The starting design is an antibody Fv modelled against a largely helical face of holo-[acyl-carrier-protein] synthase from Chloroflexota.

Target sequence: MLRCGIDMIEHERVAAGIERLGERFLNRFFTPGERTDCEDAPHRLAARLAGKEAVAKALGTGIGDVRWVDIEIRVDNPRKRPTLHLHGNAAKLSTEMGLTQWDISLCHTNEYASAMAVAMGSPLQTP

Starting design: VH: QVQLVQSGAEVKKPGASVKVSCKAFGYTFTDYLIHWVRQAPGQGLEWVGWINPDNGKSNYAQKFQGRVTMTRDTSISTAYMELSRLRSDDTAVYYCARLDLIPIAFDIWGQGTMVTVSS VL: DIQMTQSPSSVSASVGDRVTIACRASESSYFLLNWYQQRPGKAPQLLIYAASSLHSGVPSRFSGSGSGTDFTLTINSLQPEDFATYYCQQDFFLTITFGGGTKLEIK

Co-folded model of the target and the binder:
């Protein structure tokens, strides 16, 4: 099984979310680790949010119990590639679908962030 | 109980201004955004803008930029929406609504204020 | 900004019928799609939040589902009090957009 997802989001929408909702916005959509990695910068956070949406698309339709914080994208220093960490219902769904390998790529321009997620399944029995 | 109570109906002539009030009861006024949504007779819902009662910051839908002003008075837990240079197509019921964050939705609505703009 | 297309614009149905109302968004956001019920002459009331979660006090005959940009509201056993107009709404950070509404008329 091969699955992929792609998404793009304006930096300004994330900046607006922070201005409107403050810490409630940040904590609803990002893990503490992601906030630390991004230093709460809107353009960096936008890349994580695009990545979360890309992963959600790769997991497919009807994944309603997955929380944004269940899809964690870490970049611990500027030179490291992003790493994907699935938690909770996102991890459960990925396992049930037999998706055992994930990779993710992030990109941004002056105005937009984008992300692509790819997932592959080993030959596992569907639950 | 938690509620939003709005000022009474207004009849205005074209070119005038109207100021609608929205008083909050039963919760901490400064903890939630107040949004304004209007509905012309027989039409759907149209978002006008929001105000953050804690700091007074606001954001307006592009259609209303330059004609709408949202303010609040935290001492009486009241939000206001003022619409200027009224035209006949501004005739509508104007609602205030509280945005909750868990869930992110309008969980409490005022009863609505009818604003009629006619010659 | 997000465009919300709601269909049908009106529907007539009988008590006990199953009714499905659709909402399509121009951009994907699974977690910020809400449904409101507006009875004639009344303010809207929150019905469903986060696409599928029932607001407190909402009867279980109501359900919401959705995938990508396509969302539905279903009433499984229509009751007389369900005569109302239904709106979907999306909040993607700052833009608030309502669907055009679906008027449900009970025969």

All structures and binding effects here are computed predictions, not experimental findings. Binder residues carry H: or L: for the heavy or light chain, and target residues have no prefix. Numbering runs sequentially along each chain.

The light chain supplies much of the interface. In CDR-L3, L:Phe93 lies against Arg13, Gly17, Phe25 and Phe29, flanked by L:Phe92 on Ile9 and Arg13 and by L:Leu94 on Ala16. In CDR-L1, L:Glu27 forms a salt bridge with Arg13. Both chains converge on Arg20, which pairs with L:Asp91 and rests against H:Leu33 and H:Trp50. Each round mutates the best design so far, the incumbent.

Round 1 tries L:D91T, which is predicted to bind worse than the incumbent. Threonine cannot replace the charge that aspartate offers Arg20. The variant has no reliable pose, so the lost salt bridge is an inferred cause.

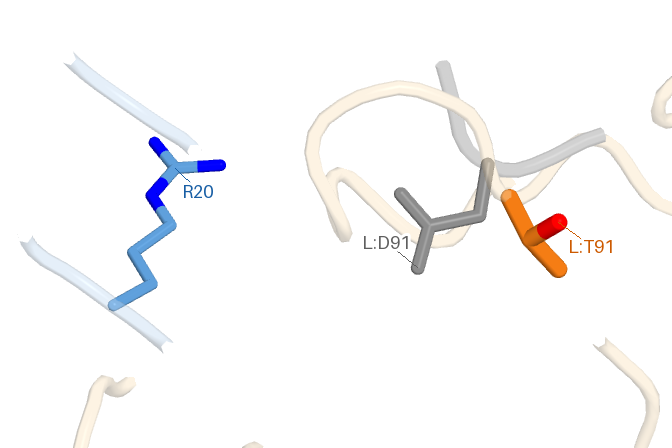
L:D91T beside Arg20, with the old side chain gray, the new one orange and target residues blue. Here and below, any dashes link polar atoms that lie close in one sampled model; the text follows the consensus of the predictions, so the two can differ.

The round 2 variant, L:F31W/L:L94N, is expected to bind on par with the incumbent. In CDR-L1, L:Phe31 rests on Val66 and Trp68, whereas tryptophan finds no lasting partner, and L:Asn94 only grazes Arg13 and Ala16. L:Tyr30 gains contact with Asp7 and Glu53, perhaps compensating. Neither mutation is kept.

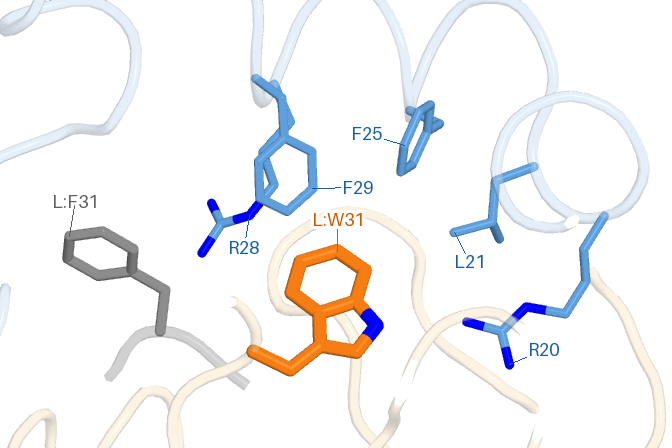
L:F31W near Phe25, Arg28 and Phe29, with the old binder superimposed on the new pose.

Round 3 brings H:L33Y, modelled as a looser binder than the incumbent. This CDR-H1 leucine lies against Arg20, where a larger, rigid ring may not fit. The tyrosine cannot be placed with confidence, so crowding remains a guess.

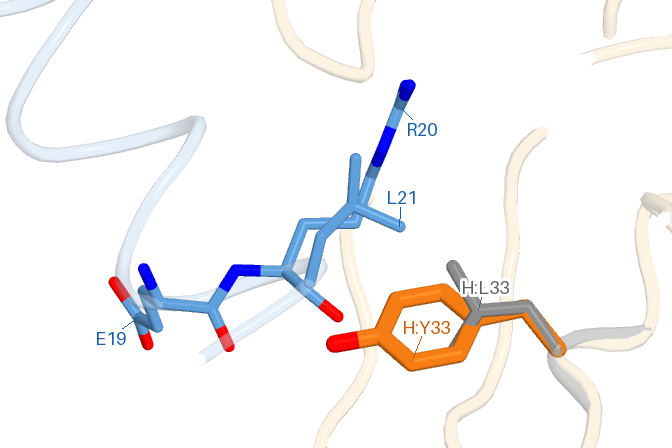
H:L33Y laid onto the earlier pose, near Glu19, Arg20 and Leu21.

Following H:K57T/L:L94V in round 4, predicted affinity is maintained. Threonine gives up the faint touch of H:Lys57, in CDR-H2, on Glu19. The shorter L:Val94 scarcely reaches Ala16, and L:Phe92 leaves Arg13. These contacts appear to matter little, and the incumbent stays.

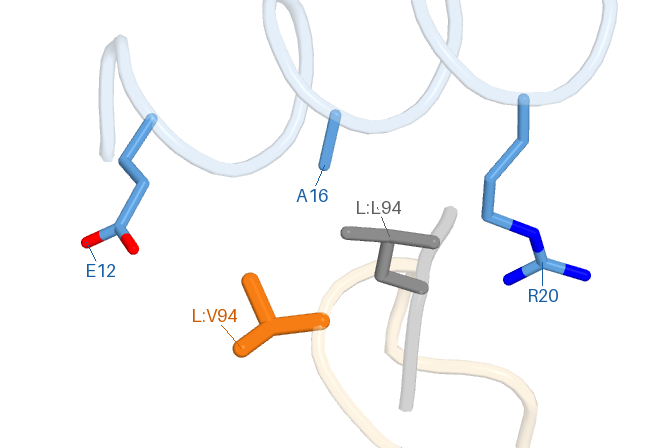
L:L94V with Glu12, Ala16 and Arg20.

With L:F93Q/L:L94Q included in round 5, the binder is expected to underperform the incumbent. Polar amides replace the ring against Phe25 and Phe29 and the leucine on Ala16. Lost hydrophobic packing is plausible, but no dependable pose emerges and the two effects cannot be separated.

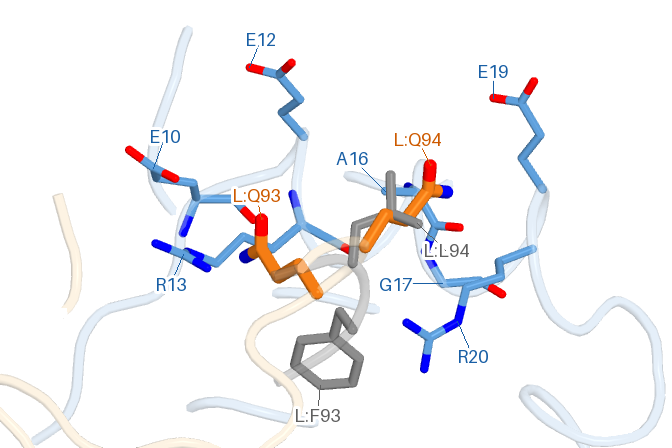
L:F93Q/L:L94Q laid onto the earlier pose, near Arg13, Ala16, Gly17 and Arg20.

Round 6 tries H:I102D/L:F92S, which is predicted to bind far better than the incumbent. In CDR-H3, H:Ile102 has no stable partner, while aspartate forms a salt bridge with Arg28. L:Ser92 surrenders the ring's contact with Ile9 but stays against Arg13 and adds a backbone hydrogen bond to it. Elsewhere, L:Tyr30 reaches Glu53 and L:Leu32 leaves Phe29. Both new residues seem suited to an arginine-rich surface, though neither can take sole credit. The pair is carried forward.

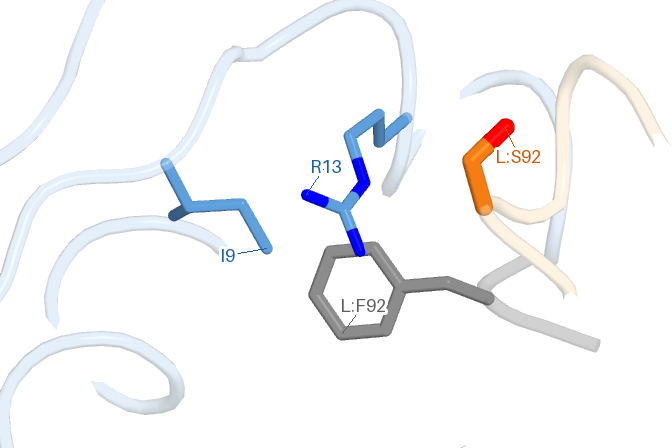
L:F92S with Ile9 and Arg13.

The round 7 variant, L:S92V/L:L94D, is predicted to bind more weakly than the incumbent. Valine still touches Arg13 but loses the backbone hydrogen bond, possibly because its branching constrains the loop. L:Leu94 lies along Glu12, Arg13 and Ala16, whereas aspartate merely brushes the last two. Either loss could contribute.

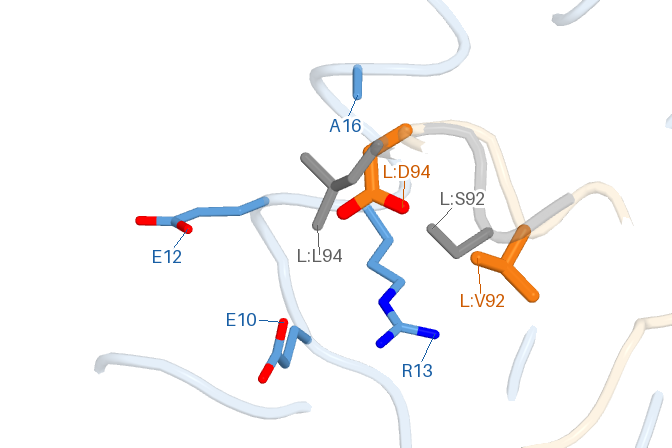
L:S92V/L:L94D with Glu10, Glu12, Arg13 and Ala16.

Round 8 brings H:Y32R/H:D102E, about level with the incumbent in predicted binding. H:Tyr32, in CDR-H1, only skims Arg24, and arginine there makes no persistent contact. H:Glu102 preserves the salt bridge with Arg28, suggesting that charge matters more here than length. The incumbent stands.

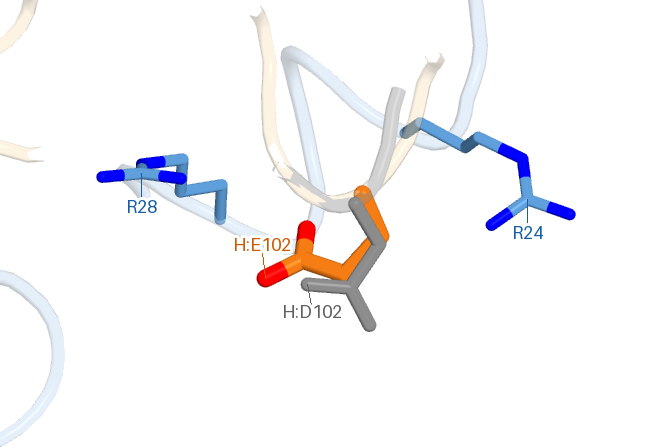
H:D102E near Arg24 and Arg28, with the old binder superimposed on the new pose.

Following H:P103I in round 9, predicted affinity increases. The CDR-H3 proline has no regular contact and isoleucine hardly reaches Arg28, so direct packing explains little. However, the pose shifts: H:Asp102 moves its salt bridge from Arg28 to Arg24, H:Ile104 takes over from H:Leu33 against Leu21, and L:Ser28 gains a backbone hydrogen bond to Arg13 as H:Asp31 loses one to Arg24. Removing proline's constraint may let the loop settle better. This variant becomes the incumbent.

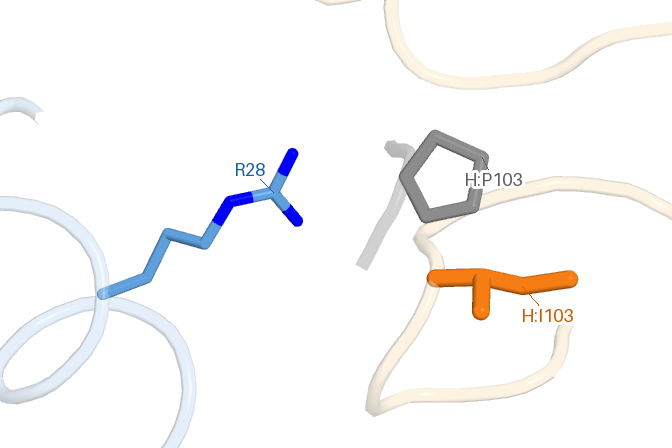
H:P103I beside Arg28.

With H:I103D/L:F93V included in round 10, the binder is expected to fall far behind the incumbent. H:Asp103 loses the light touch on Arg28. L:Val93 contacts Arg13 and Ala16 and makes a backbone hydrogen bond to Arg20, but no longer reaches Phe25, Phe29 or Leu49. Vacating that hydrophobic patch is a likely cost, although the aspartate may share the blame.

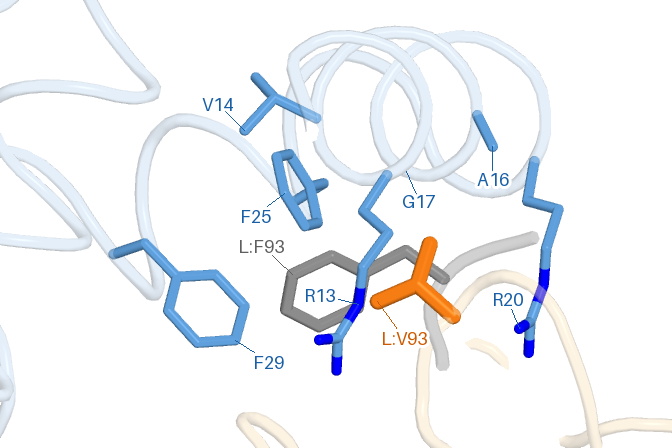
L:F93V with Arg13, Ala16, Arg20, Phe25 and Phe29.

Round 11 tries H:I104V/L:F31G, which is predicted to bind better than the incumbent. Valine keeps the CDR-H3 contact with Leu21. Glycine gives up the ring's packing on Ile63 and Trp68, retaining only a trace of the latter, while L:Phe93 regains a backbone hydrogen bond to Arg20. Less bulk may help neighbouring residues seat themselves, but the contacts do not clearly explain the gain. Both mutations are kept.

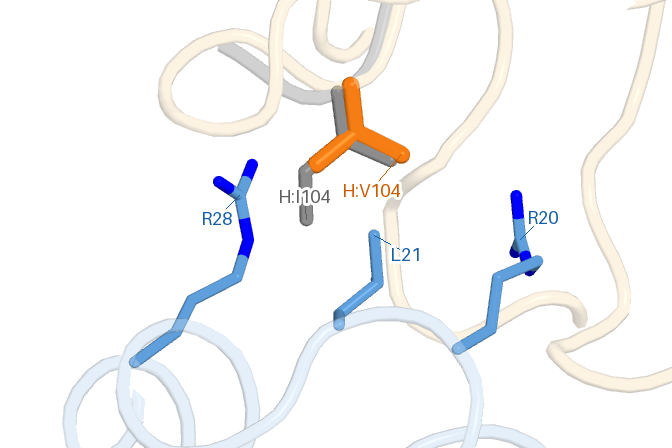
H:I104V with Arg20, Leu21 and Arg28.

The round 12 variant, L:Y30L, is predicted to show weaker binding than the incumbent. This CDR-L1 tyrosine nestles among Ile9, Phe29, Leu49, Glu53 and Trp68, with a hydrogen bond to Asp7 and a backbone one to Trp68. Leucine keeps most of the packing but neither bond, and the salt bridge from L:Glu27 to Arg13 also goes. The site appears to prefer a ring with a polar tip.

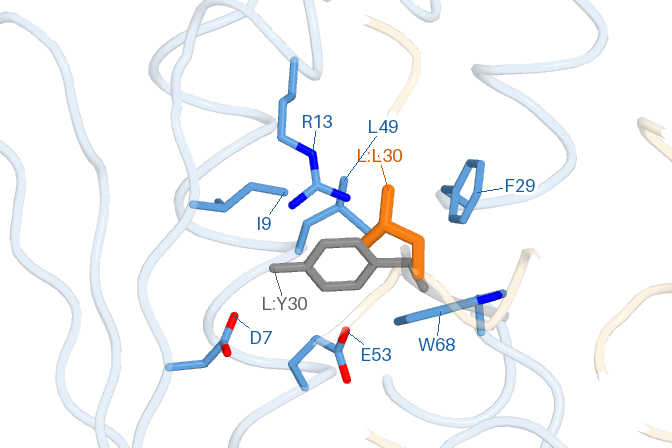
L:Y30L with Asp7, Ile9, Phe29, Leu49, Glu53 and Trp68.

Round 13 brings L:A50V, modelled as neither tighter nor looser than the incumbent. Alanine and valine at this CDR-L2 position both just graze Arg28, so the added carbons seem to find little to bury. H:Val104 slips off Leu21, and the mutation is not kept.

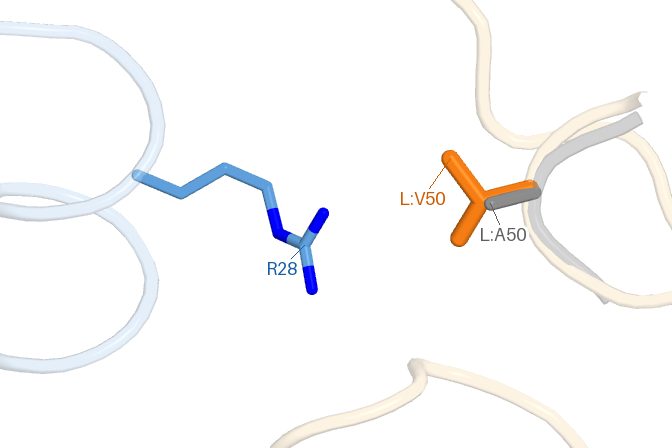
L:A50V beside Arg28.

Following H:L101Q in round 14, computed affinity holds level. The CDR-H3 leucine lies against Arg24, and glutamine against both Arg24 and Leu21, while L:Phe93 loses its backbone bond to Arg20. Glutamine's methylenes may provide enough packing here. The incumbent keeps leucine.

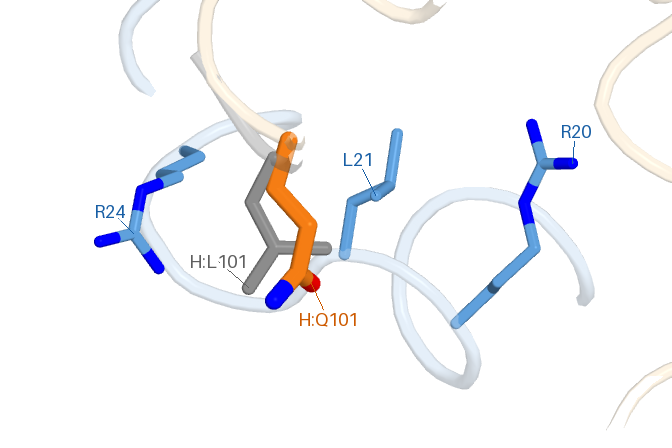
H:L101Q with Arg20, Leu21 and Arg24.

With L:L94E included in round 15, the binder is expected to track the incumbent closely. Glutamate retains the contact with Ala16 but trades packing on Glu12 and Arg13 for a like charge near Glu12. Solvent may soften the repulsion. Although not adopted, this mutation hints that the loss in round 7 owes more to L:Val92 than to the acid beside it.

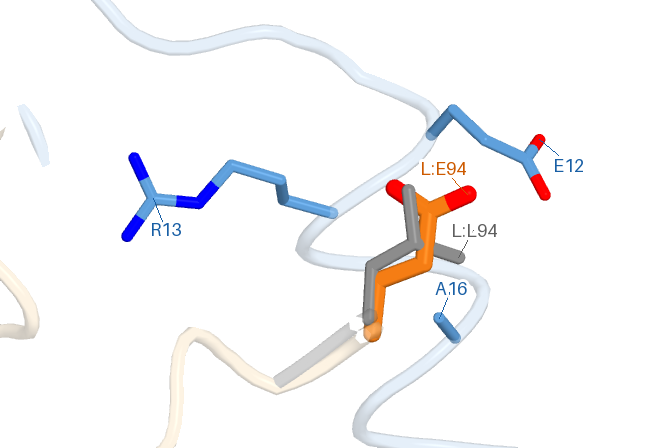
L:L94E with Glu12, Arg13 and Ala16.

Round 16 tries H:V104W, which is predicted to bind worse than the incumbent. Tryptophan extends beyond valine's partner, Leu21, to Phe25 and Phe29. Yet backbone hydrogen bonds disappear between H:Asp102 and Arg28 and between L:Phe93 and Arg20. The bulky indole may gain its contacts by displacing its neighbours.

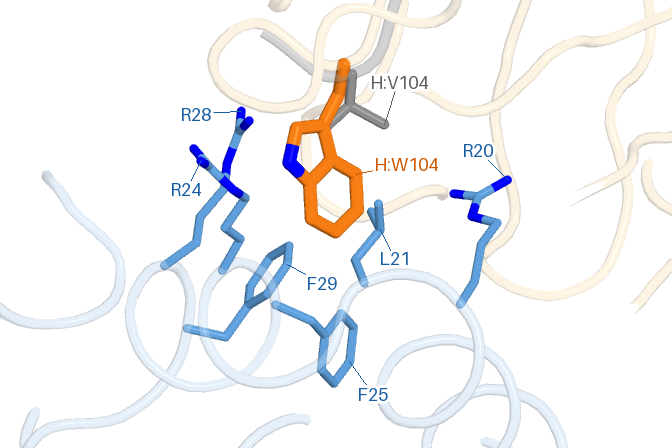
H:V104W with Arg20, Leu21, Phe25, Arg28 and Phe29.

The round 17 variant, H:L99Q, is expected to bind about as well as the incumbent. This CDR-H3 leucine only brushes Arg20 and Leu21, whereas glutamine hydrogen-bonds to Arg20. The new bond may simply repay the cost of stripping water from the amide. The incumbent is unchanged.

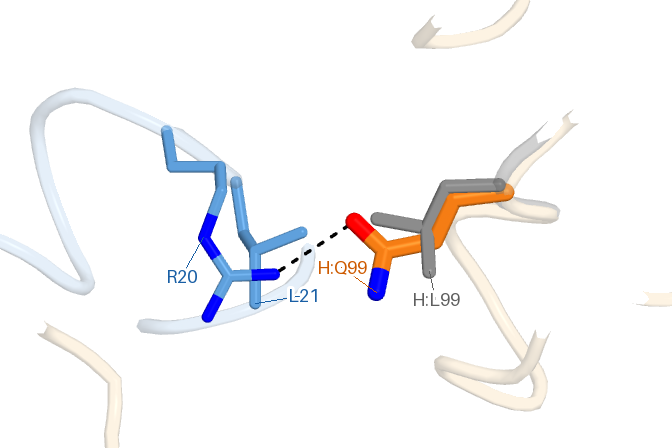
H:L99Q with Arg20 and Leu21.

The best design overall is the round 11 variant, carrying H:I102D/H:P103I/H:I104V/L:F31G/L:F92S. Its interface is modelled with confidence, and it is predicted to bind far better than the start.

Final design: VH: QVQLVQSGAEVKKPGASVKVSCKAFGYTFTDYLIHWVRQAPGQGLEWVGWINPDNGKSNYAQKFQGRVTMTRDTSISTAYMELSRLRSDDTAVYYCARLDLDIVAFDIWGQGTMVTVSS VL: DIQMTQSPSSVSASVGDRVTIACRASESSYGLLNWYQQRPGKAPQLLIYAASSLHSGVPSRFSGSGSGTDFTLTINSLQPEDFATYYCQQDSFLTITFGGGTKLEIK

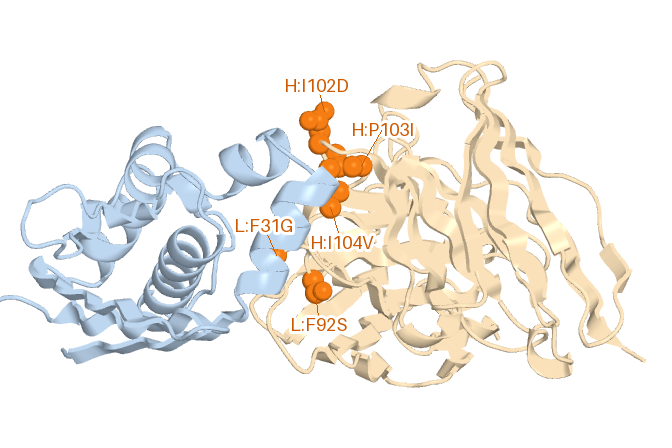
The final complex, with the target pale blue, the binder pale orange and side chains that differ from the start as orange spheres.

Against this target, the predictions favor aromatic anchors on the patch around Phe29 and Leu49: L:Tyr30, which also hydrogen-bonds to Asp7, and L:Phe93, which also covers Phe25. They favor acidic partners for the surrounding arginines, with L:Asp91 at Arg20, L:Glu27 at Arg13 and an acid at H:102 near Arg24 and Arg28. Modest aliphatic side chains suit H:33 against Arg20 and H:104 against Leu21, and isoleucine is preferred to proline at H:103. Small residues at L:31 and L:92 also fare well, though only paired mutations support them.

The substitutions that leave predicted binding level suggest some freedom at L:50, L:94, H:99 and H:101. What the predictions discourage is shrinking the aromatic anchors, removing the charge at L:91, or placing large rings at H:33 or H:104.